# Reading the interface between a minibinder and a DUF2267 protein

The target is a DUF2267 domain-containing protein from Bacteroidota: MVLDFDKYATKGNEFIRLVAMELEVPRDMAGRITRAVLHALRNRFNHQESFHLLAQLPMAIKSVYVDGWRFGQPVPRIRHITELLDEVRAEDGKMSGYDFGNNAKALRAVKAVFKSLGSFVSPGQLNDLLATLPNEIRVFLQDAVPSVSTVSQK

The starting design is a minibinder of 70 residues: NDDDTAEQRYKRRAARIILKIAIQYVKKQAGPDSGLTYEQIVNKAVKLLSKTLPDLKEPFEEVGKDILNQ

Here is the predicted structure of the unmutated complex.
């Protein structure tokens, strides 16, 4: 089969579109939010879970996920959702005030990215990812998993 | 072909990062007294990743050979 660059771009664009739709934000903002959240989540997942997650992501999103990834980078142990939100804002850098606003908005953004993961990643893999998270963080994120009856049918 | 390989270039870049992580992971899991050569560690990492991410198998094998030839 001939590789189709449009197919490669289309699935990555669909991931970003789902985030933009859920948050009602511009596409460029959804892209920054996605990158920041994926990098913060990368710091929470063990390497084996990251490899399994990568297997199910669109190639463009795999590229975003792995960008800047190094073995042995010190990652602080965290337990609370606000610590994850702080890491997300730190990953976004100078745009973080604009993209994430307050903690309620930042939590919605993290949930939207995790929900978009649910459109590409099997329920079993999502449960495995949730199981690696500290309990408080897992509780906040688990209601974004696709047991949610998405009322928008095509 | 550079035009035909845009996705291949992205795959190779991603594969290099992922394989470097996996090499260190395998090295750590084996421990300092494992007796494994560096070549054996790289080959184990390529095998692990080829099984887990089969769409990147060829890039992993290519990058693994490049790493061992340095």
């Amino acid at each position: 089969m001939v590789l189709d660059f449009d197919k490669y771009a289309t699935k990555g664009n669909e991931f970003i579109r789902l985030v933009a739709m859920e948050l009602e934000v511009p596409r460029d903002m959804a892209g920054r939010i996605t990158r920041a959240v994926l990098h913060a989540l990368r710091n929470r997942f063990n390497h084996q879970e990251s490899f399994h997650l990568l297997a199910q992501l669109p190639m463009a999103i795999k590229s975003v996920y792995v960008d800047g990834w190094r073995f042995g980078q010190p990652v602080p142990r965290i337990r609370h959702i606000t610590e994850l939100l702080d890491e997300v804002r730190a990953e976004d850098g100078k745009m973080s005030g604009y993209d994430f606003g307050n903690n309620a908005k930042a939590l919605r953004a993290v949930k939207a990215v995790f929900k978009s993961l649910g459109s590409f990643v099997s329920p079993g893999q999502l449960n495995d990812l949730l199981a690696t998270l500290p309990n408080e963080i897992r509780v906040f994120l688990q209601d974004a998993v696709p047991s949610v009856s998405t009322v928008s049918q095509k | 072909n550079d035009d035909d390989t845009a996705e291949q270039r992205y795959k190779r870049r991603a594969a290099r990062i992922i394989l470097k992580i996996a090499i260190q992971y395998v090295k750590k899991q084996a421990g300092p007294d494992s007796g494994l050569t560096y070549e054996q560690i790289v080959n184990k990492a390529v095998k692990l990743l080829s099984k887990t991410l089969p769409d990147l198998k060829e890039p992993f094998e290519e990058v693994g050979k490049d790493i061992l030839n340095q």

The site is mostly helical. The target's helices supply F5, Y8, H47, Q48, F51, H52, L54, A55, M59, A60, K62, S63 and V66, while its loops add D4, W69, R70 and F71. The binder meets this surface with helix 1, helix 2 and the loop that follows helix 2.

All structures and outcomes here are computed predictions, judged at the binding interface, and none is measured. Each variant makes one edit to the reference, meaning the best design so far, and is compared with it. The first reference is the starting design.

## Helix 2

What happens when helix 2 takes on a charge, with L to D at position 49?

Result: Predicted affinity decreases sharply, and L49 stays. The leucine rests against the ring of target F51, whereas the aspartate variant cannot be placed reliably on the target. A short, charged side chain is probably a poor partner for that nonpolar ring.

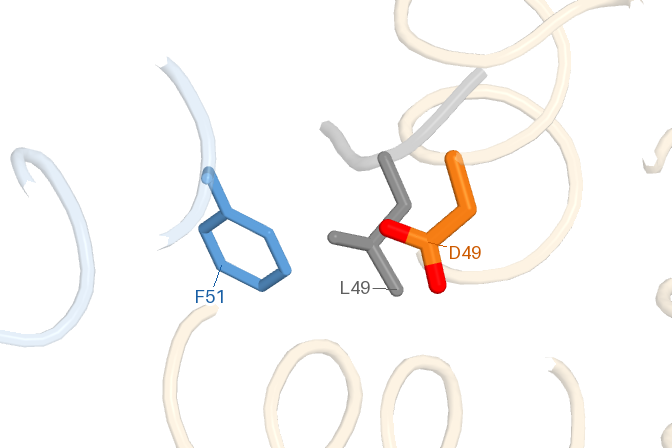
L to D at position 49 beside target F51, with the old side chain gray, the new one orange and the target residue blue. Throughout, dashed lines are the polar contacts of just the one model drawn; the text goes by what most predictions agree on, which may be fewer bonds.

How does an exchange of polar residues fare, T to N at position 52 in the same helix?

Result: This variant comes out far behind in the prediction, so T52 is kept. Threonine lies against target F51 and H52, and with asparagine the binding arrangement becomes uncertain. The two are similar in size, but asparagine lacks threonine's methyl group and its branch next to the backbone, which may provide the fit.

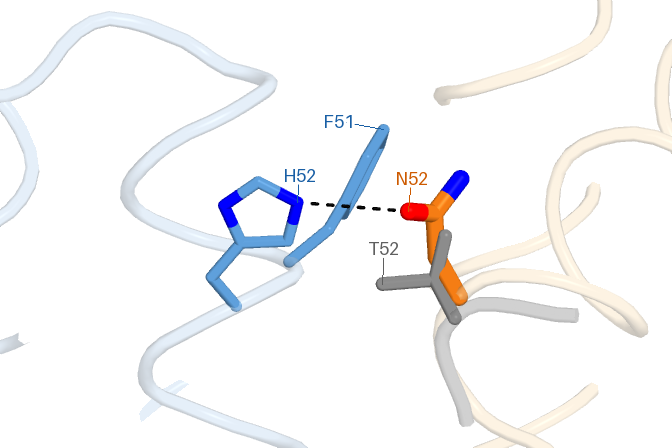
T to N at position 52, with target F51 and H52.

## The early part of helix 1

What comes of removing a hydroxyl from helix 1, with Y to F at position 10?

Result: Predicted affinity increases, and this variant becomes the reference. Tyrosine only grazes target F5, Y8, M59 and S63, while phenylalanine settles against F5. Elsewhere, binder Y25 gains contact with target H47 and F51, and binder L53 with target K62. A fully nonpolar side chain may let the binder sit more closely, since it has no hydroxyl needing water or a hydrogen-bond partner.

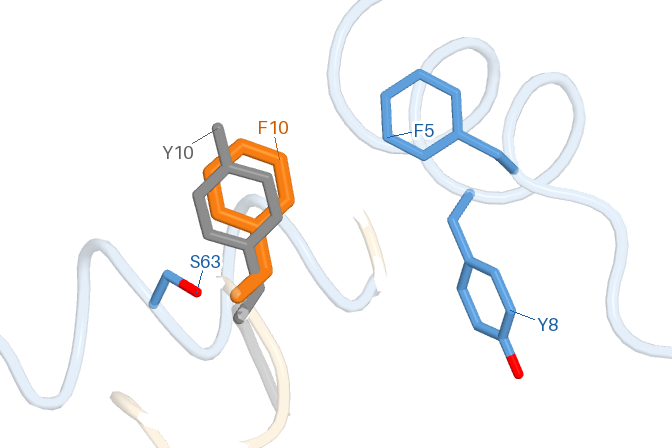
Y to F at position 10, with target F5, Y8 and S63.

And if the next residue is shortened, K to A at position 11?

Result: The edit is expected to hurt considerably, and K11 remains. Alanine still touches target M59, as lysine does, but binder Y25 loses target F51 and binder L53 loses target K62. Lysine offers a long hydrocarbon stem as well as a positive charge, and either could help position the helix.

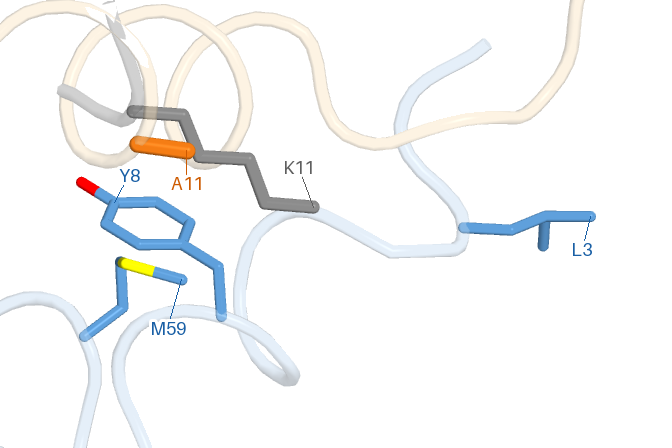
K to A at position 11, with target L3, Y8 and M59.

## The loop after helix 2

How does the loop respond to an aromatic ring, L to Y at position 53?

Result: There is a large decrease in predicted affinity, and the reference is unchanged. Leucine nestles against target L54, A55 and K62, but the tyrosine variant yields no dependable model of the complex. The longer, rigid ring may simply need more room than this spot offers.

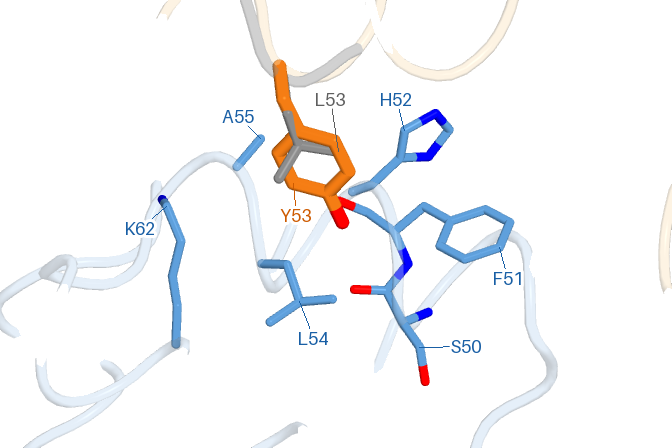
L to Y at position 53, with the variant laid onto the reference's pose near target F51, L54, A55 and K62.

What about an isomer in the same place, L to I at position 53?

Result: This variant comes out ahead in the prediction, so the reference now carries F10 and I53. Of leucine's partners, target L54, A55 and K62, isoleucine keeps only A55, so the contacts do not explain the gain. One possibility is that branching nearer the backbone suits the loop's shape without adding bulk.

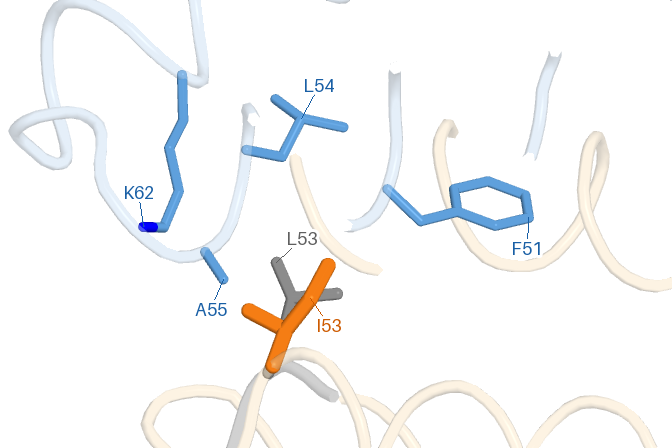
L to I at position 53, with target F51, L54, A55 and K62.

## The middle of helix 1

What follows from placing an acid midway along helix 1, I to E at position 18?

Result: Predicted affinity decreases steeply, and I18 is retained. Isoleucine sits in a hydrophobic patch formed by target F51, L54 and V66. With glutamate, the binder adopts a different pose, in which E18 forms salt bridges with target R17 and R27. The cost of burying a charge probably disfavors the original pose, and new salt bridges need not signal a better design.

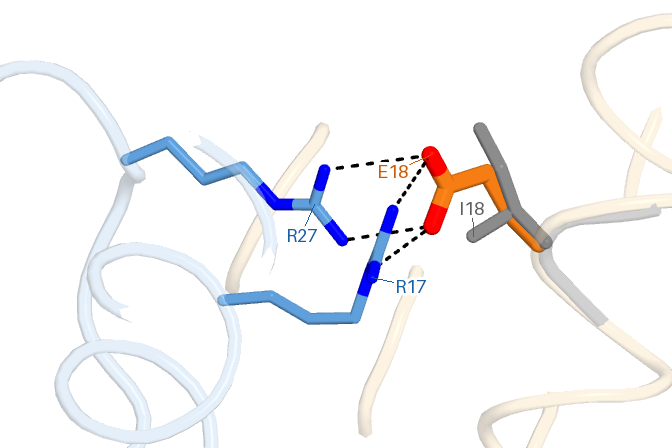
I to E at position 18, with the old binder laid onto the new pose near target R17 and R27.

One turn further on, what is the effect of I to F at position 21?

Result: The edit is expected to hurt and is not carried forward. Both side chains contact target H47, F51, W69, R70 and F71, so no lost partner accounts for the difference. Although this pocket is rich in aromatic rings, its shape may suit compact isoleucine better than another ring.

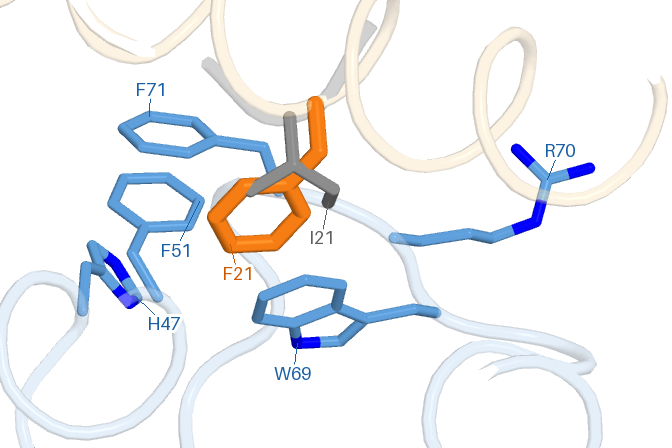
I to F at position 21, among target H47, F51, W69, R70 and F71.

How does a charged side chain do there, with I to E at position 21?

Result: The prediction puts this variant far behind, and I21 stays. Isoleucine fills the pocket lined by target H47, F51, W69, R70 and F71, while the glutamate variant has no trustworthy placement. Even with R70 nearby, the largely aromatic surroundings probably cannot repay the cost of stripping water from a carboxylate.

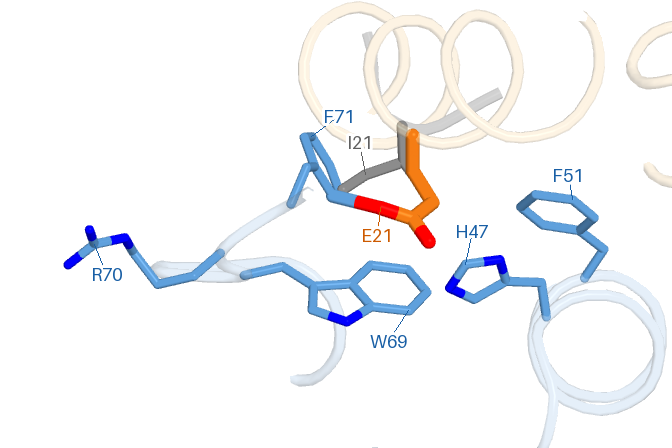
I to E at position 21, among target H47, F51, W69, R70 and F71.

## Along both helices and the loop

Back on helix 2, what does T to Y at position 52 do?

Result: Predicted affinity decreases greatly, so threonine stays. Threonine touches both target F51 and H52, whereas tyrosine keeps only H52. As with asparagine, the likely issue is shape, with the large ring unable to sit where the small, branched residue does.

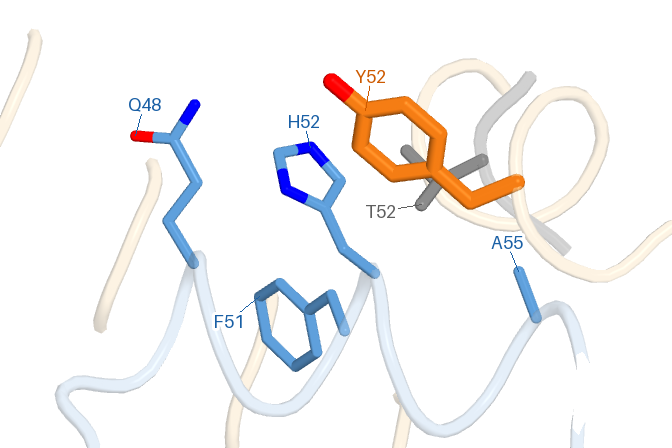
T to Y at position 52, with target Q48, F51, H52 and A55.

Later in helix 1, how does Q to D at position 24 compare?

Result: It comes out far behind in the prediction, and Q24 is kept. Both residues contact target F71, so the pairing alone does not explain the drop. Aspartate is shorter and charged, and it may be less comfortable against an aromatic ring than glutamine's neutral amide.

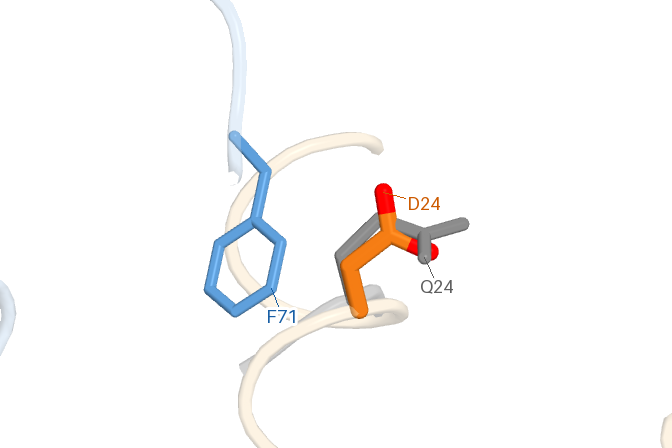
Q to D at position 24, beside target F71.

What if a loop residue is trimmed by one carbon, L to V at position 56?

Result: The edit is expected to hurt badly, and the reference keeps L56. Valine touches target K62, as leucine does. Elsewhere, binder I53 gains target L54 while binder Y25 loses target H47. These shifts suggest that leucine's reach helps set how the whole binder rests on the site.

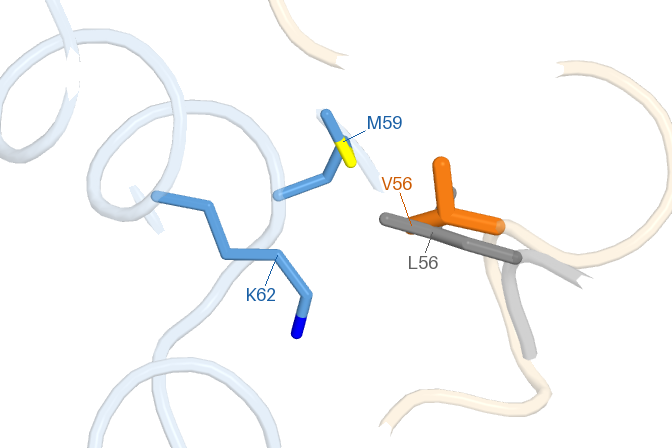
L to V at position 56, with target M59 and K62.

How does a flexible, nonpolar side chain fare in helix 2, T to M at position 52?

Result: Predicted affinity decreases by a wide margin, and T52 again remains. Methionine preserves the contacts with target F51 and H52, but binder Y25 loses target H47. Taken with asparagine and tyrosine, this suggests that threonine's compact shape matters more than polarity or hydrophobicity alone.

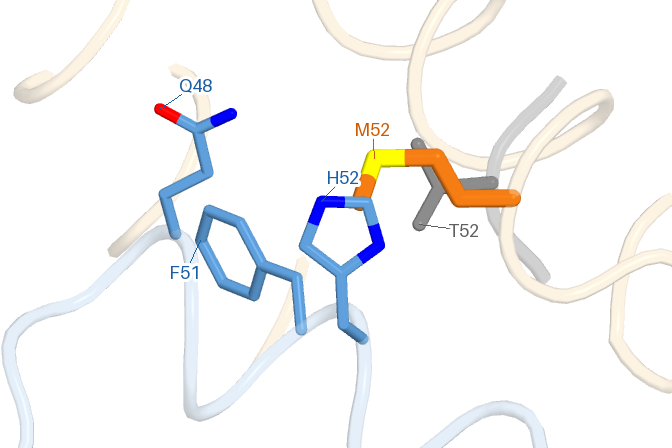
T to M at position 52, with target Q48, F51 and H52.

## The target-facing side of helix 1

What happens with a short acid, I to D at position 21?

Result: This variant falls far behind in the prediction, leaving I21 in place. The modelled complex is too uncertain to show what becomes of isoleucine's contacts with target H47, F51, W69, R70 and F71. Both acids cost more than phenylalanine, which suggests that the pocket needs nonpolar character first and a matching shape second.

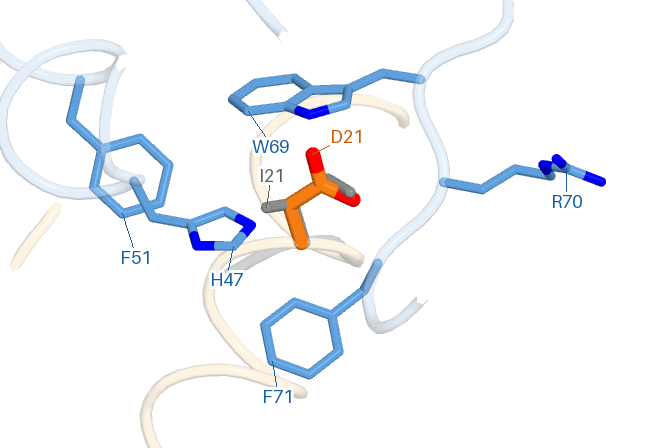
I to D at position 21, with the variant laid onto the reference's pose among target H47, F51, W69, R70 and F71.

What does a little more bulk do earlier in the helix, A to V at position 14?

Result: The edit is expected to help, and V14 joins F10 and I53 in the reference. Alanine scarcely reaches target M59, S63 and V66, whereas valine makes firm contact with M59 and S63. Its extra methyl groups plausibly fill space that alanine leaves empty.

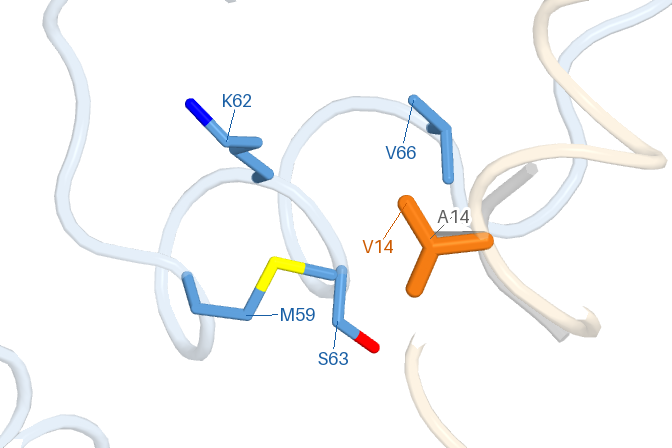
A to V at position 14, with target M59, K62, S63 and V66.

What changes when a ring gives way to an aliphatic side chain, F to L at position 10?

Result: Predicted affinity is about the same, so the reference keeps F10. In this reference, phenylalanine contacts target F5, M59, A60 and S63, while leucine retains only M59. The narrower contact carries no clear penalty, which fits the idea that being nonpolar matters more here than being aromatic.

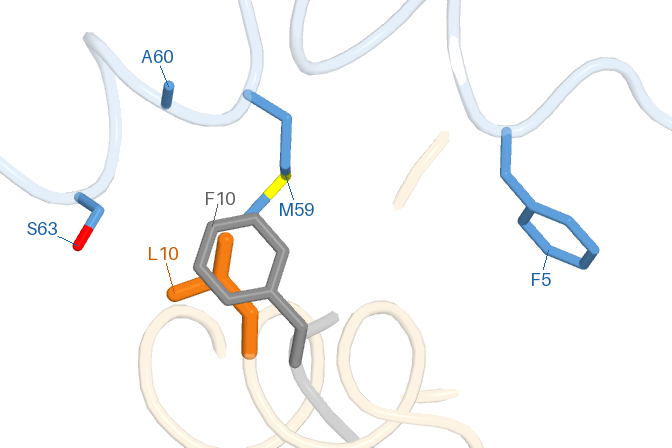
F to L at position 10, with target F5, M59, A60 and S63.

How does one basic residue compare with another, K to R at position 11?

Result: The two come out roughly level in the prediction, and K11 stays. Both lie against target Y8 and M59. In the variant, binder E7 gains a salt bridge with target K7 and binder F10 gains contact with target Y8, without a clear net benefit. Given the loss with alanine, a long, positively charged side chain seems to suit this position.

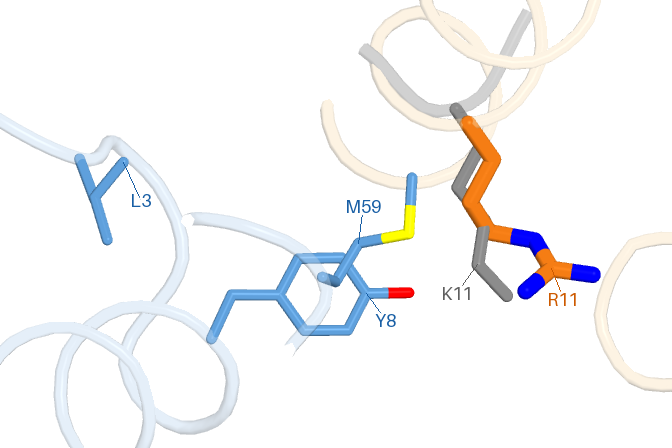
K to R at position 11, with target L3, Y8 and M59.

## The whole interface

The best design combines Y to F at position 10, A to V at position 14 and L to I at position 53. It comes out far ahead of the start in the prediction, and its interface is modelled with confidence.

Its sequence is: NDDDTAEQRFKRRVARIILKIAIQYVKKQAGPDSGLTYEQIVNKAVKLLSKTIPDLKEPFEEVGKDILNQ

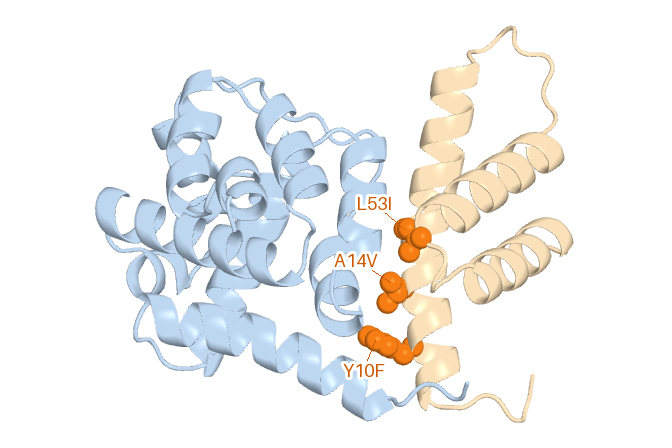
The final complex, with the target pale blue, the binder pale orange and the side chains that differ from the start as orange spheres.

What does this target want from a binder? The predictions favor a hydrophobic core around target F51. Binder I18 covers target F51, L54 and V66, binder I21 fills the pocket extending to target W69 and F71, and binder L49 meets F51 from helix 2. Beside them, they favor compact, branched side chains: threonine at position 52, against target F51 and H52, and isoleucine at position 53, against target F51 and A55.

Around target M59, the predictions favor nonpolar phenylalanine or leucine at binder position 10, lysine or arginine at 11, and valine over alanine at 14. They also prefer leucine at 56, reaching target M59 and K62, and neutral glutamine at 24, against target F71.

The binder edits expected to hurt are acids at positions 18, 21, 24 and 49, aromatic rings at 21, 52 and 53, asparagine or methionine at 52, and shortened side chains at 11 and 56. Overall, the predictions favor matching the size and shape of each nonpolar patch over simply adding contacts.